The target is the high-potential iron-sulfur protein from Betaproteobacteria.

Target sequence: MNNSRRTFLITSIGVASTIALSSRQAFADAPKVAESDPTAQALGYKEDATKVDKAKYPKYAAGQDCGNCSFYQGKPTDAYAPCPMFAGKQVASKGWCSAYNKKG

Starting nanobody, numbered sequentially along the chain: EVQLVESGGGVVQPGGSLRLSCAASGFTSNSYWDYWYRQAAGIERELIASIEDDGTTIYVDSVKGRFTISRDNSENTMYLQMNSLRAEDTGLYYCARTRLPSSPGGRGIMYWGQGTLVTVSS

Predicted complex (target, then binder):
């Protein structure tokens, strides 16, 4: 079938409130990871990377956090963003877990 | 095209055993971090075990001593040996594998299988 002919033009008539509703929907983010979650405990996740147990996680080095992790699904300036390690739940940008992988 | 395919799920009685397999294809590196997750009805997918490229394993407390993750790099296959199964182990089991970014500033990618069902019922 000719997909190039299926262009849809959707016109919203005069509604700033529609724009506000779209913004409100984006505000309903996935839940945040709790440090008590079984996955968080298994991976050593902390919302504050400076609280990581270095004896248990010798891979940890100062400066590592979710904000510079390859799996962080947000902008560096976001305080929280989804992480696939937690099935799309949000991790703190300043957090860390043992699945940390430097962004490069 | 990279792919992960789980197998070995089924119906088993409490106290029984199952061995899940995850066949990997299309990956071009030998250094992987591999994982098993499970998803029970009505709850989020949760990590249950992982194996790092150096062989280090991690388990959630609820499966320690009962489940063993392992990997055979020559067959591109990872395994989950599940012993002493309980009703609460019922769920859809997914394998997952991470791939590091190939360029500076790139994102790491987590690949998922489609899942294999484990039902523990008497």
């Amino acid at each position: 079938m000719n997909n190039s002919r299926r262009t849809f033009l959707i016109t919203s008539i005069g509604v700033a409130s529609t724009i506000a509703l779209s913004s409100r929907q984006a505000f309903a983010d996935a839940p945040k990871v709790a440090e008590s979650d079984p996955t968080a405990q298994a991976l050593g996740y902390k919302e504050d990377a400076t609280k990581v147990d270095k004896a248990k996680y010798p891979k940890y080095a100062a400066g590592q956090d979710c904000g510079n992790c390859s799996f962080y699904q947000g902008k560096p300036t976001d305080a929280y963003a989804p992480c696939p390690m937690f099935a799309g739940k949000q991790v703190a940008s300043k957090g860390w877990c043992s699945a940390y992988n430097k962004k490069g | 095209e990279v792919q992960l395919v789980e197998s070995g799920g089924g119906v088993v009685q409490p106290g029984g055993s199952l061995r899940l397999s995850c066949a990997a294809s299309g990956f071009t590196s030998n250094s992987y971090w591999d994982y098993w997750y499970r998803q029970a009805a009505g709850i989020e997918r949760e990590l249950i075990a992982s194996i790092e490229d150096d062989g280090t394993t991690i388990y959630v407390d609820s499966v320690k001593g009962r489940f063993t993750i392992s990997r055979d790099n020559s067959e591109n296959t990872m395994y989950l040996q599940m012993n002493s199964l309980r009703a609460e182990d019922t769920g859809l089991y997914y394998c997952a594998r991470t791939r590091l970014p190939s360029s500076p500033g790139g994102r790491g990618i987590m690949y998922w299988g489609q899942g294999t069902l484990v039902t523990v019922s008497s």

All structures and effects on binding described here are inferred by computation, not measured.

What does p.Ser103Arg do in the binder's CDR3?

Prediction: It is expected to weaken binding. Ser103 has no stable contact with the target, and the arginine variant cannot be placed reliably, so contacts do not explain the loss. The starting design remains the template, the sequence on which changes are made.

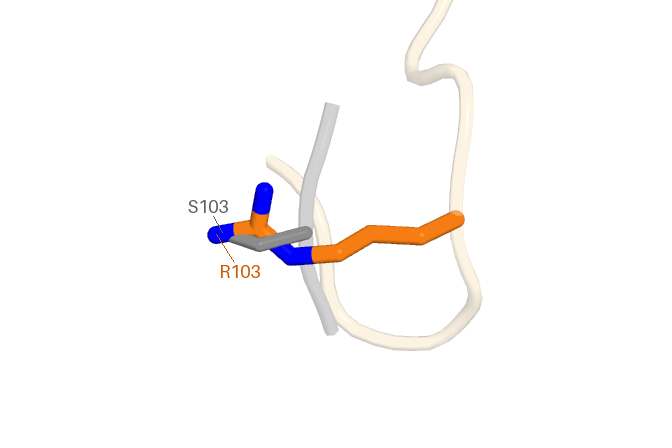
Close-up of p.Ser103Arg laid onto the template's pose, with the old side chain gray and the new one orange; target residues, blue elsewhere, are too distant to appear. In every panel, a dashed line is a polar contact in that particular model; some don't hold up in repeat predictions, and the text doesn't count them.

How does p.Ile109Thr, further along CDR3, fare?

Prediction: Modelled binding stays about the same, and the template is kept. Isoleucine and the smaller, more polar threonine both only graze target Phe71, suggesting that little depends on this side chain.

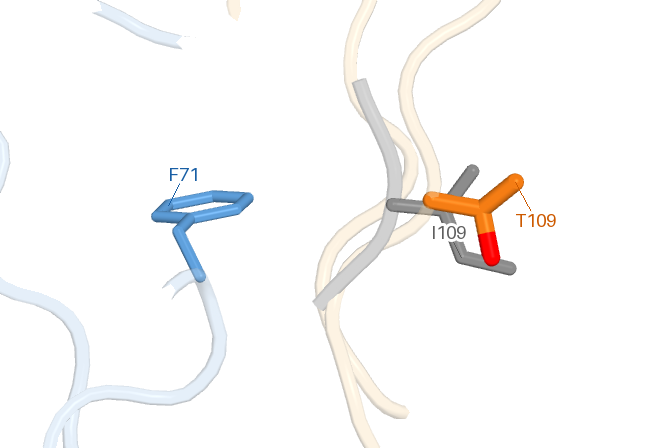
The p.Ile109Thr change beside target Phe71.

What follows from p.Pro101Asn in CDR3?

Prediction: This change is predicted to weaken binding and is dropped. Proline rests against target Ser70, whereas asparagine only brushes target Lys102 and Gly104. The rigid ring may both supply a contact and hold the loop in shape.

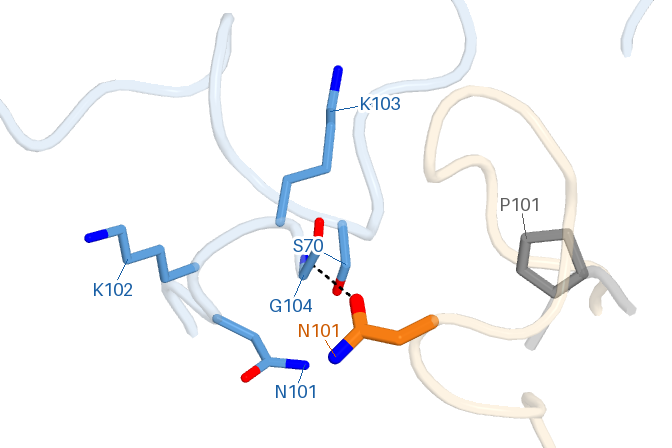
The p.Pro101Asn change, with the old binder laid onto the new pose, near target Ser70, Lys102 and Gly104.

What if p.Tyr59Lys/p.Gly105Met/p.Arg107Tyr/p.Gly108Arg are made together?

Prediction: Binding is expected to weaken greatly, so the template stands. Binder Tyr59 in CDR2 only skims target Ala42, but the CDR3 residues all hydrogen-bond to the target's backbone: Gly105 to Lys103, Arg107 to Tyr72 and Gly74, and Gly108 to Ser70. Bulkier replacements for the glycines could distort this stretch, but the variant has no dependable pose and no single change can be blamed.

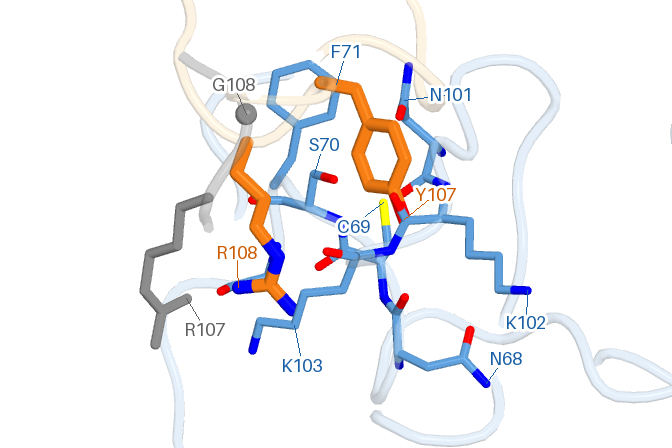
The p.Arg107Tyr/p.Gly108Arg changes laid onto the template's pose, near target Ser70, Phe71, Tyr72 and Lys103.

What comes of p.Ile58Val/p.Gly106Val/p.Gly108Ala/p.Ile109Thr?

Prediction: The combination is predicted to strengthen binding and becomes the template. In CDR2, Val58 lies against target Ala42 and Leu43, where isoleucine met only Ala42. In CDR3, Ala108 keeps the backbone hydrogen bond to target Ser70 and adds packing against Ser70 and Phe71. Binder residue 106 still grazes target Ser70 but leaves Lys103, and residue 109 loses its faint contact. A closer nonpolar fit at 58 and 108 is plausible, though neither change is isolated.

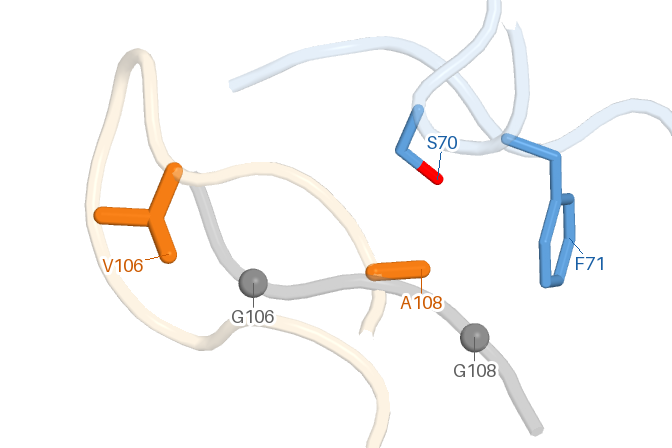
The p.Gly106Val/p.Gly108Ala changes beside target Ser70 and Phe71.

How does the binder respond to p.Trp33Leu/p.Tyr59Leu/p.Pro104Ser/p.Arg107Tyr?

Prediction: Computed binding weakens sharply, and the variant is discarded. In the template, CDR1's Trp33 sits against target Phe71 and Ala99, Tyr59 skims target Ala42, Pro104 meets target Gly104, and Arg107 engages target Tyr72 and Gln73. The variant cannot be positioned with confidence, leaving the cause unresolved.

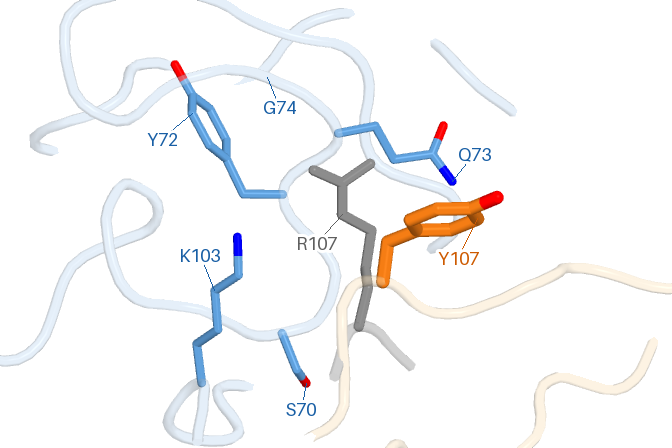
The p.Arg107Tyr change near target Tyr72, Gln73, Gly74 and Lys103.

What is the effect of p.Thr98Ala at the base of CDR3?

Prediction: It is expected to strengthen binding and is carried forward. Both residues contact target Phe71, but with alanine, binder Met110 gains packing against target Phe71 and Met85, and binder Trp33 reaches target Asn101. The smaller side chain may let its neighbours settle closer.

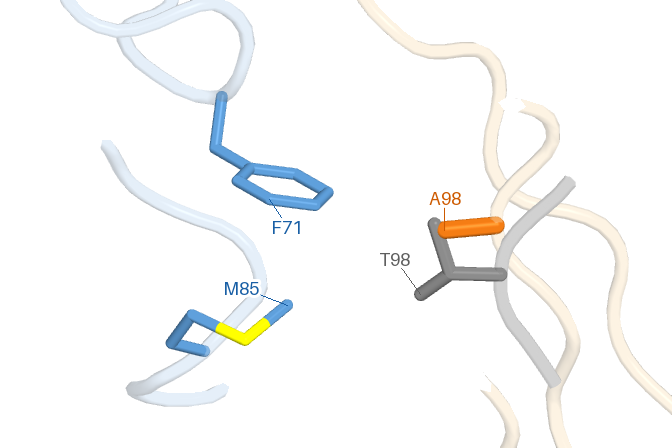
The p.Thr98Ala change with target Phe71 and Met85.

What about the CDR3 changes p.Leu100Val/p.Ser103Ile/p.Gly105His/p.Arg107Ser?

Prediction: Together they are predicted to weaken binding and are not kept. Binder residue 100 moves from target Asn101 to Phe71, and residue 107 trades its backbone partners for a hydrogen bond to target Lys103. Binder residues 103 and 105 make little contact either way. Elsewhere, Pro101 leaves target Ser70 and Met110 leaves target Phe71, losses that may outweigh a salt bridge gained between binder Glu44 and target Lys89.

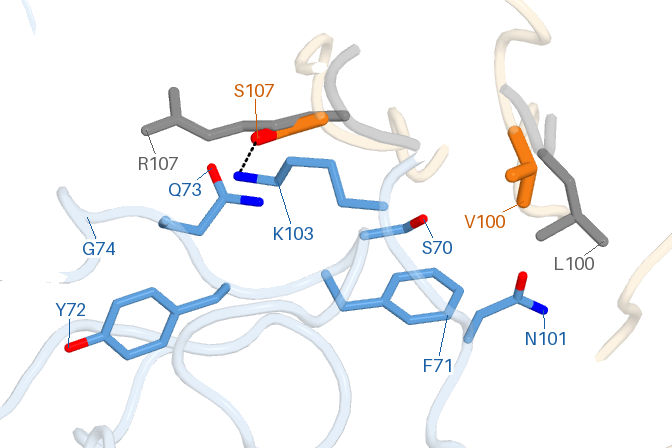
The p.Leu100Val/p.Arg107Ser changes near target Phe71, Tyr72, Asn101 and Lys103.

What does p.Leu100Asn do on its own?

Prediction: Modelled binding weakens greatly, so leucine stays. Asparagine hydrogen-bonds to target Asn101, which leucine packed against, but binder Trp33 loses target Phe71 and Asn101, and binder Pro101 loses target Ser70. One polar bond apparently cannot replace the packing around leucine.

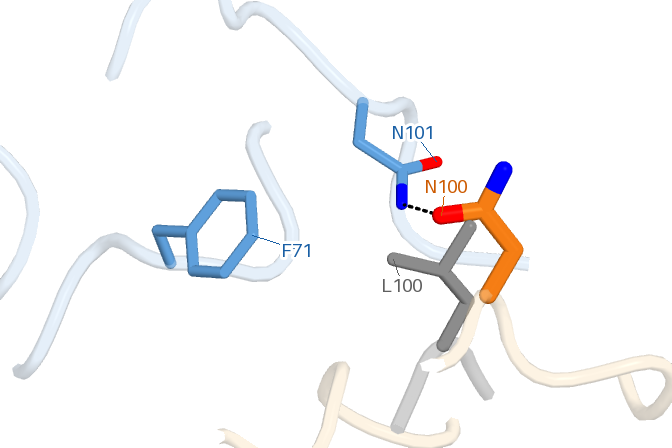
The p.Leu100Asn change with target Phe71 and Asn101.

How does p.Ser103Arg behave on the present template?

Prediction: Binding is expected to be essentially unchanged, and serine is retained. Either side chain only brushes target Gly104. The contrast with the starting design suggests that a change's effect depends on the surrounding sequence.

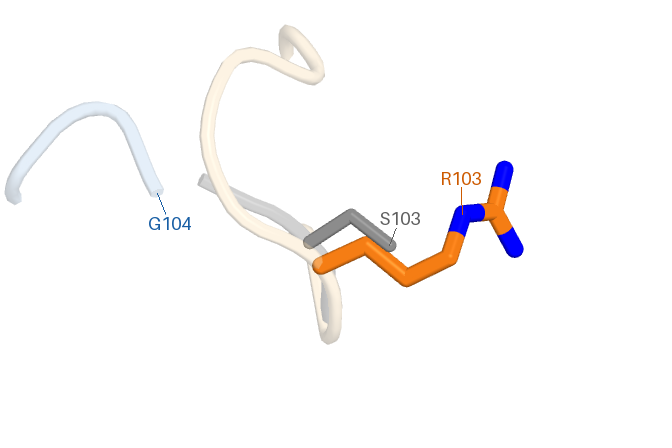
The p.Ser103Arg change beside target Gly104.

What happens with p.Val58Ala in CDR2?

Prediction: It is predicted to weaken binding substantially and is rejected. Valine covers Ala42 and Leu43 on a target helix, while alanine hardly reaches Ala42. Binder Met110 also loses target Phe71, and new framework contacts do not compensate. Alanine seems too short for this hydrophobic patch.

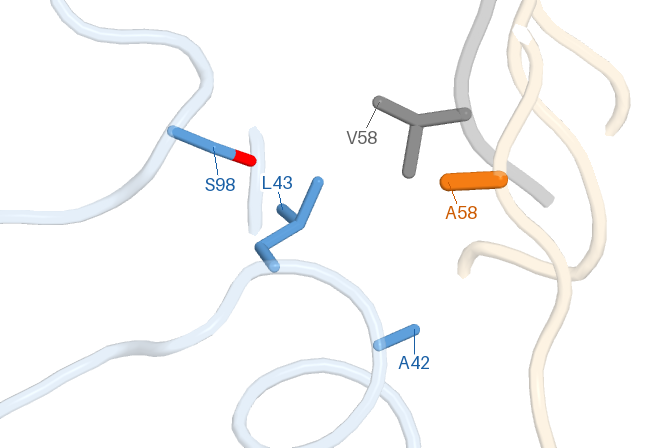
The p.Val58Ala change with target Ala42, Leu43 and Ser98.

Where does p.Trp33His in CDR1 lead?

Prediction: This change is expected to strengthen binding and joins the template. Tryptophan presses against target Phe71, Ala99 and Asn101, whereas histidine lightly touches Phe71 and Asn101. Reduced contact does not explain the gain, though a smaller, more polar ring may be easier to accommodate here.

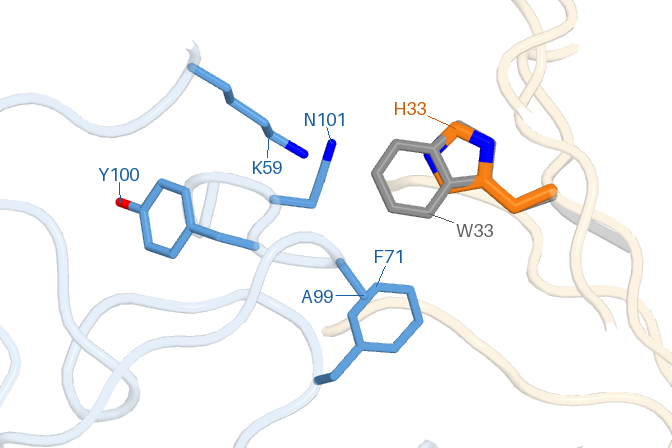
The p.Trp33His change near target Lys59, Phe71, Ala99 and Asn101.

With His33 in place, what does p.Ser103Arg do?

Prediction: Computed binding holds level, and the template is unchanged. Serine has no lasting contact and arginine merely grazes target Gly104. Binder Tyr37 gains contact with target Ala87, to no evident benefit.

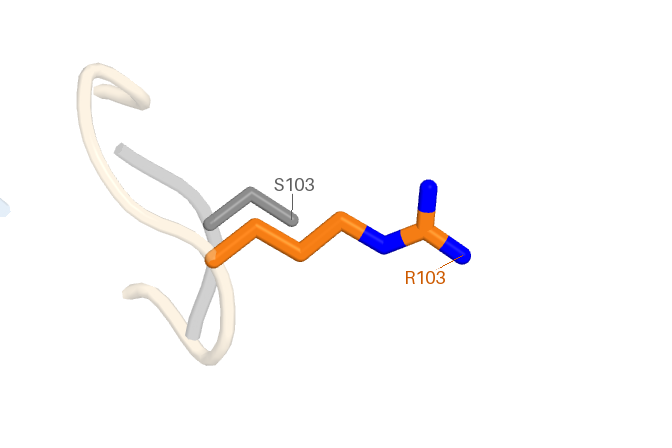
The p.Ser103Arg change, with no target residue near enough to draw.

And the neighbouring change, p.Ser102Thr?

Prediction: No appreciable shift in binding is expected, so serine stays. Neither residue contacts the target consistently, and the added methyl group probably faces solvent.

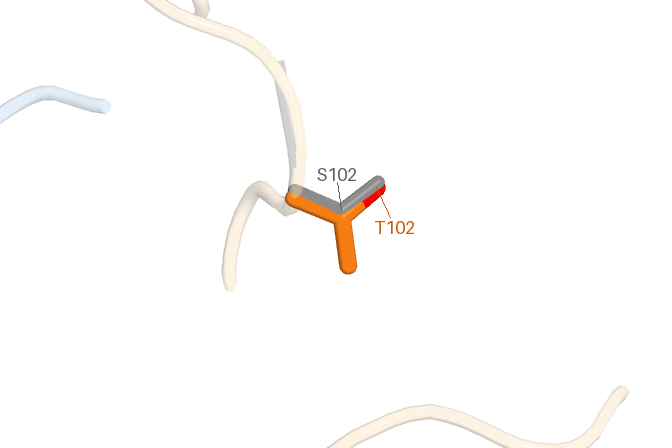
The p.Ser102Thr change, with no target residue within drawing range.

What results from p.Leu100Thr in CDR3?

Prediction: Binding is predicted to weaken sharply, and the change is dropped. Leucine now only skims target Phe71 and Asn101. Threonine packs against Asn101, but the pose shifts, parting binder Pro101 from target Ser70 and binder Met110 from target Phe71. As with asparagine, a smaller polar residue may fail to support the loop.

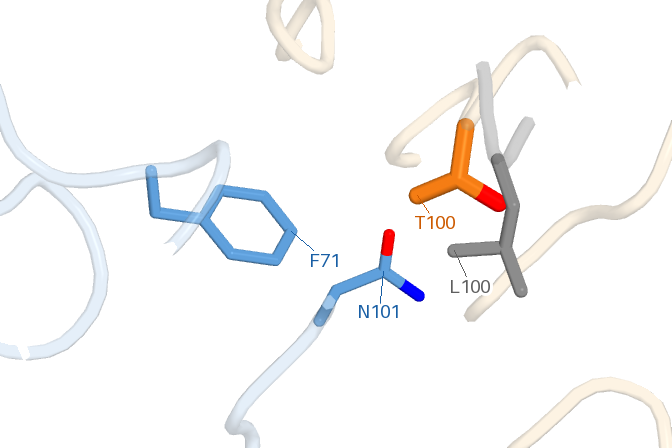
The p.Leu100Thr change beside target Phe71 and Asn101.

How does p.Ala108Gln in CDR3 compare with the template?

Prediction: It greatly weakens modelled binding, so alanine remains. Glutamine preserves alanine's contacts and adds hydrogen bonds to target Ser70 and Asn101, yet binder Met110 loses target Phe71 and Met85. The longer side chain may crowd out hydrophobic packing worth more than the new bonds.

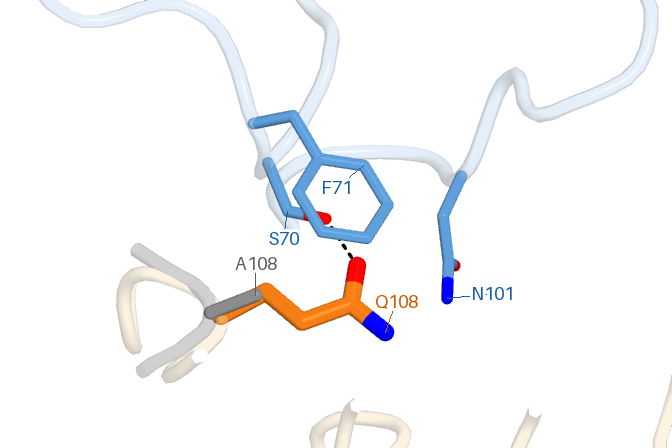
The p.Ala108Gln change with target Ser70, Phe71 and Asn101.

What do p.Ala98Met/p.Ser103Asp/p.Pro104Ser/p.Val106Gly do to CDR3?

Prediction: They are expected to weaken binding severely and are discarded. Met98 reaches target Pro84 as well as Phe71, while binder Met110 loses Phe71. Binder residue 104 lets go of target Gly104, residue 103 stays out of contact, and residue 106 remains marginal. Crowding at 98 or a looser loop could be responsible, but the effects cannot be separated.

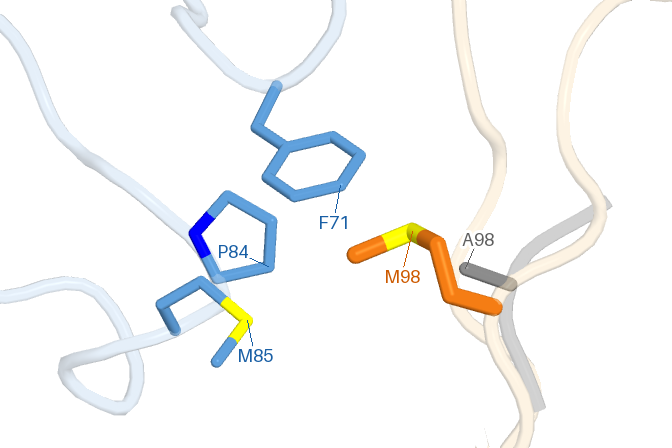
The p.Ala98Met change with target Phe71, Pro84 and Met85.

What does p.Arg107Ser do alone?

Prediction: Computed binding is about the same, and arginine is kept. Arginine hydrogen-bonds to the backbone of target Tyr72 and Gly74 and lies along Gln73, but sits near the like charge of Lys103. Serine hydrogen-bonds to that lysine instead, so the new bond and relief of repulsion may offset the lost contacts. The earlier loss in the variant containing Ser107 therefore probably involves its other changes, although the template differs.

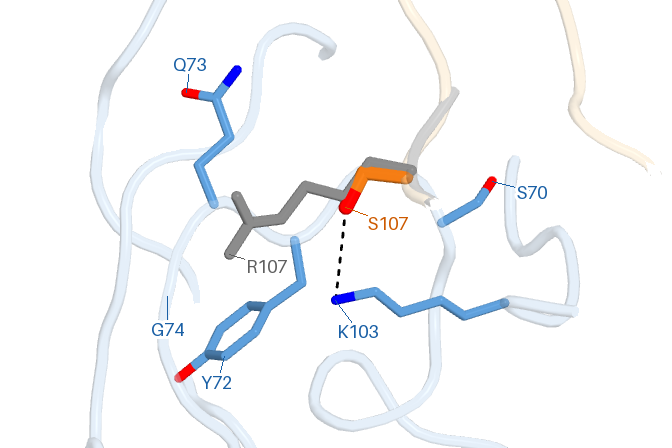
The p.Arg107Ser change near target Tyr72, Gln73, Gly74 and Lys103.

What is the outcome of p.Val58Ile/p.Ser103Asp/p.Val106Gly/p.Ala108Gly?

Prediction: This variant is predicted to weaken binding greatly and is not adopted. Ile58 misses target Leu43, and Gly108 loses the backbone bond to target Ser70, only brushing Ser70 and Phe71. Binder residues 103 and 106 still make little or no contact. The pose shifts, and binder Tyr37 and Met110 lose target Pro84 and Phe71 respectively. This fits a role for Val58 and Ala108 without isolating either.

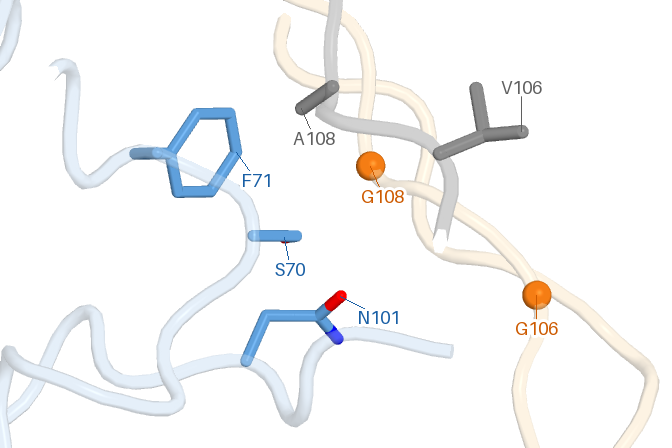
The p.Val106Gly/p.Ala108Gly changes with target Ser70, Phe71 and Asn101.

The best design carries p.Trp33His/p.Ile58Val/p.Thr98Ala/p.Gly106Val/p.Gly108Ala/p.Ile109Thr. It is predicted to bind far more strongly than the start, with a confidently modelled interface.

Final sequence: EVQLVESGGGVVQPGGSLRLSCAASGFTSNSYHDYWYRQAAGIERELIASIEDDGTTVYVDSVKGRFTISRDNSENTMYLQMNSLRAEDTGLYYCARARLPSSPGVRATMYWGQGTLVTVSS

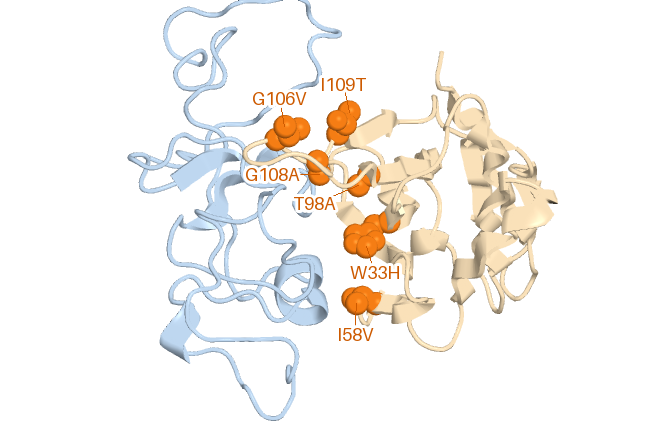
The whole final complex, with the target pale blue, the binder pale orange and side chains that differ from the start as orange spheres.

The predictions favor close nonpolar packing around target Ser70, Phe71, Pro84 and Met85. Alanine suits binder positions 98 and 108, apparently leaving room for Met110, while the backbone of 108 hydrogen-bonds to target Ser70. Leucine at 100 and proline at 101 seem to support this arrangement, and histidine is preferred to tryptophan at 33. On the target helix, Ala42 and Leu43 are best served by a medium-sized hydrophobic residue, valine, at binder position 58.

Other contacts in the final model come from binder residues that no variant tests: Tyr35 meets target Met85, Tyr37 bonds to the backbone of target Pro84, Leu47 and Val60 meet target Thr39 and Pro38, and Glu52 forms a salt bridge with target Lys59. There is some latitude in CDR3, where 102 and 109 accept threonine and 107 accepts serine.

The predictions argue against small polar residues at binder position 100, asparagine at 101, alanine at 58 and glutamine at 108. Above all, they disfavor adding a hydrogen bond at the cost of packing around target Phe71.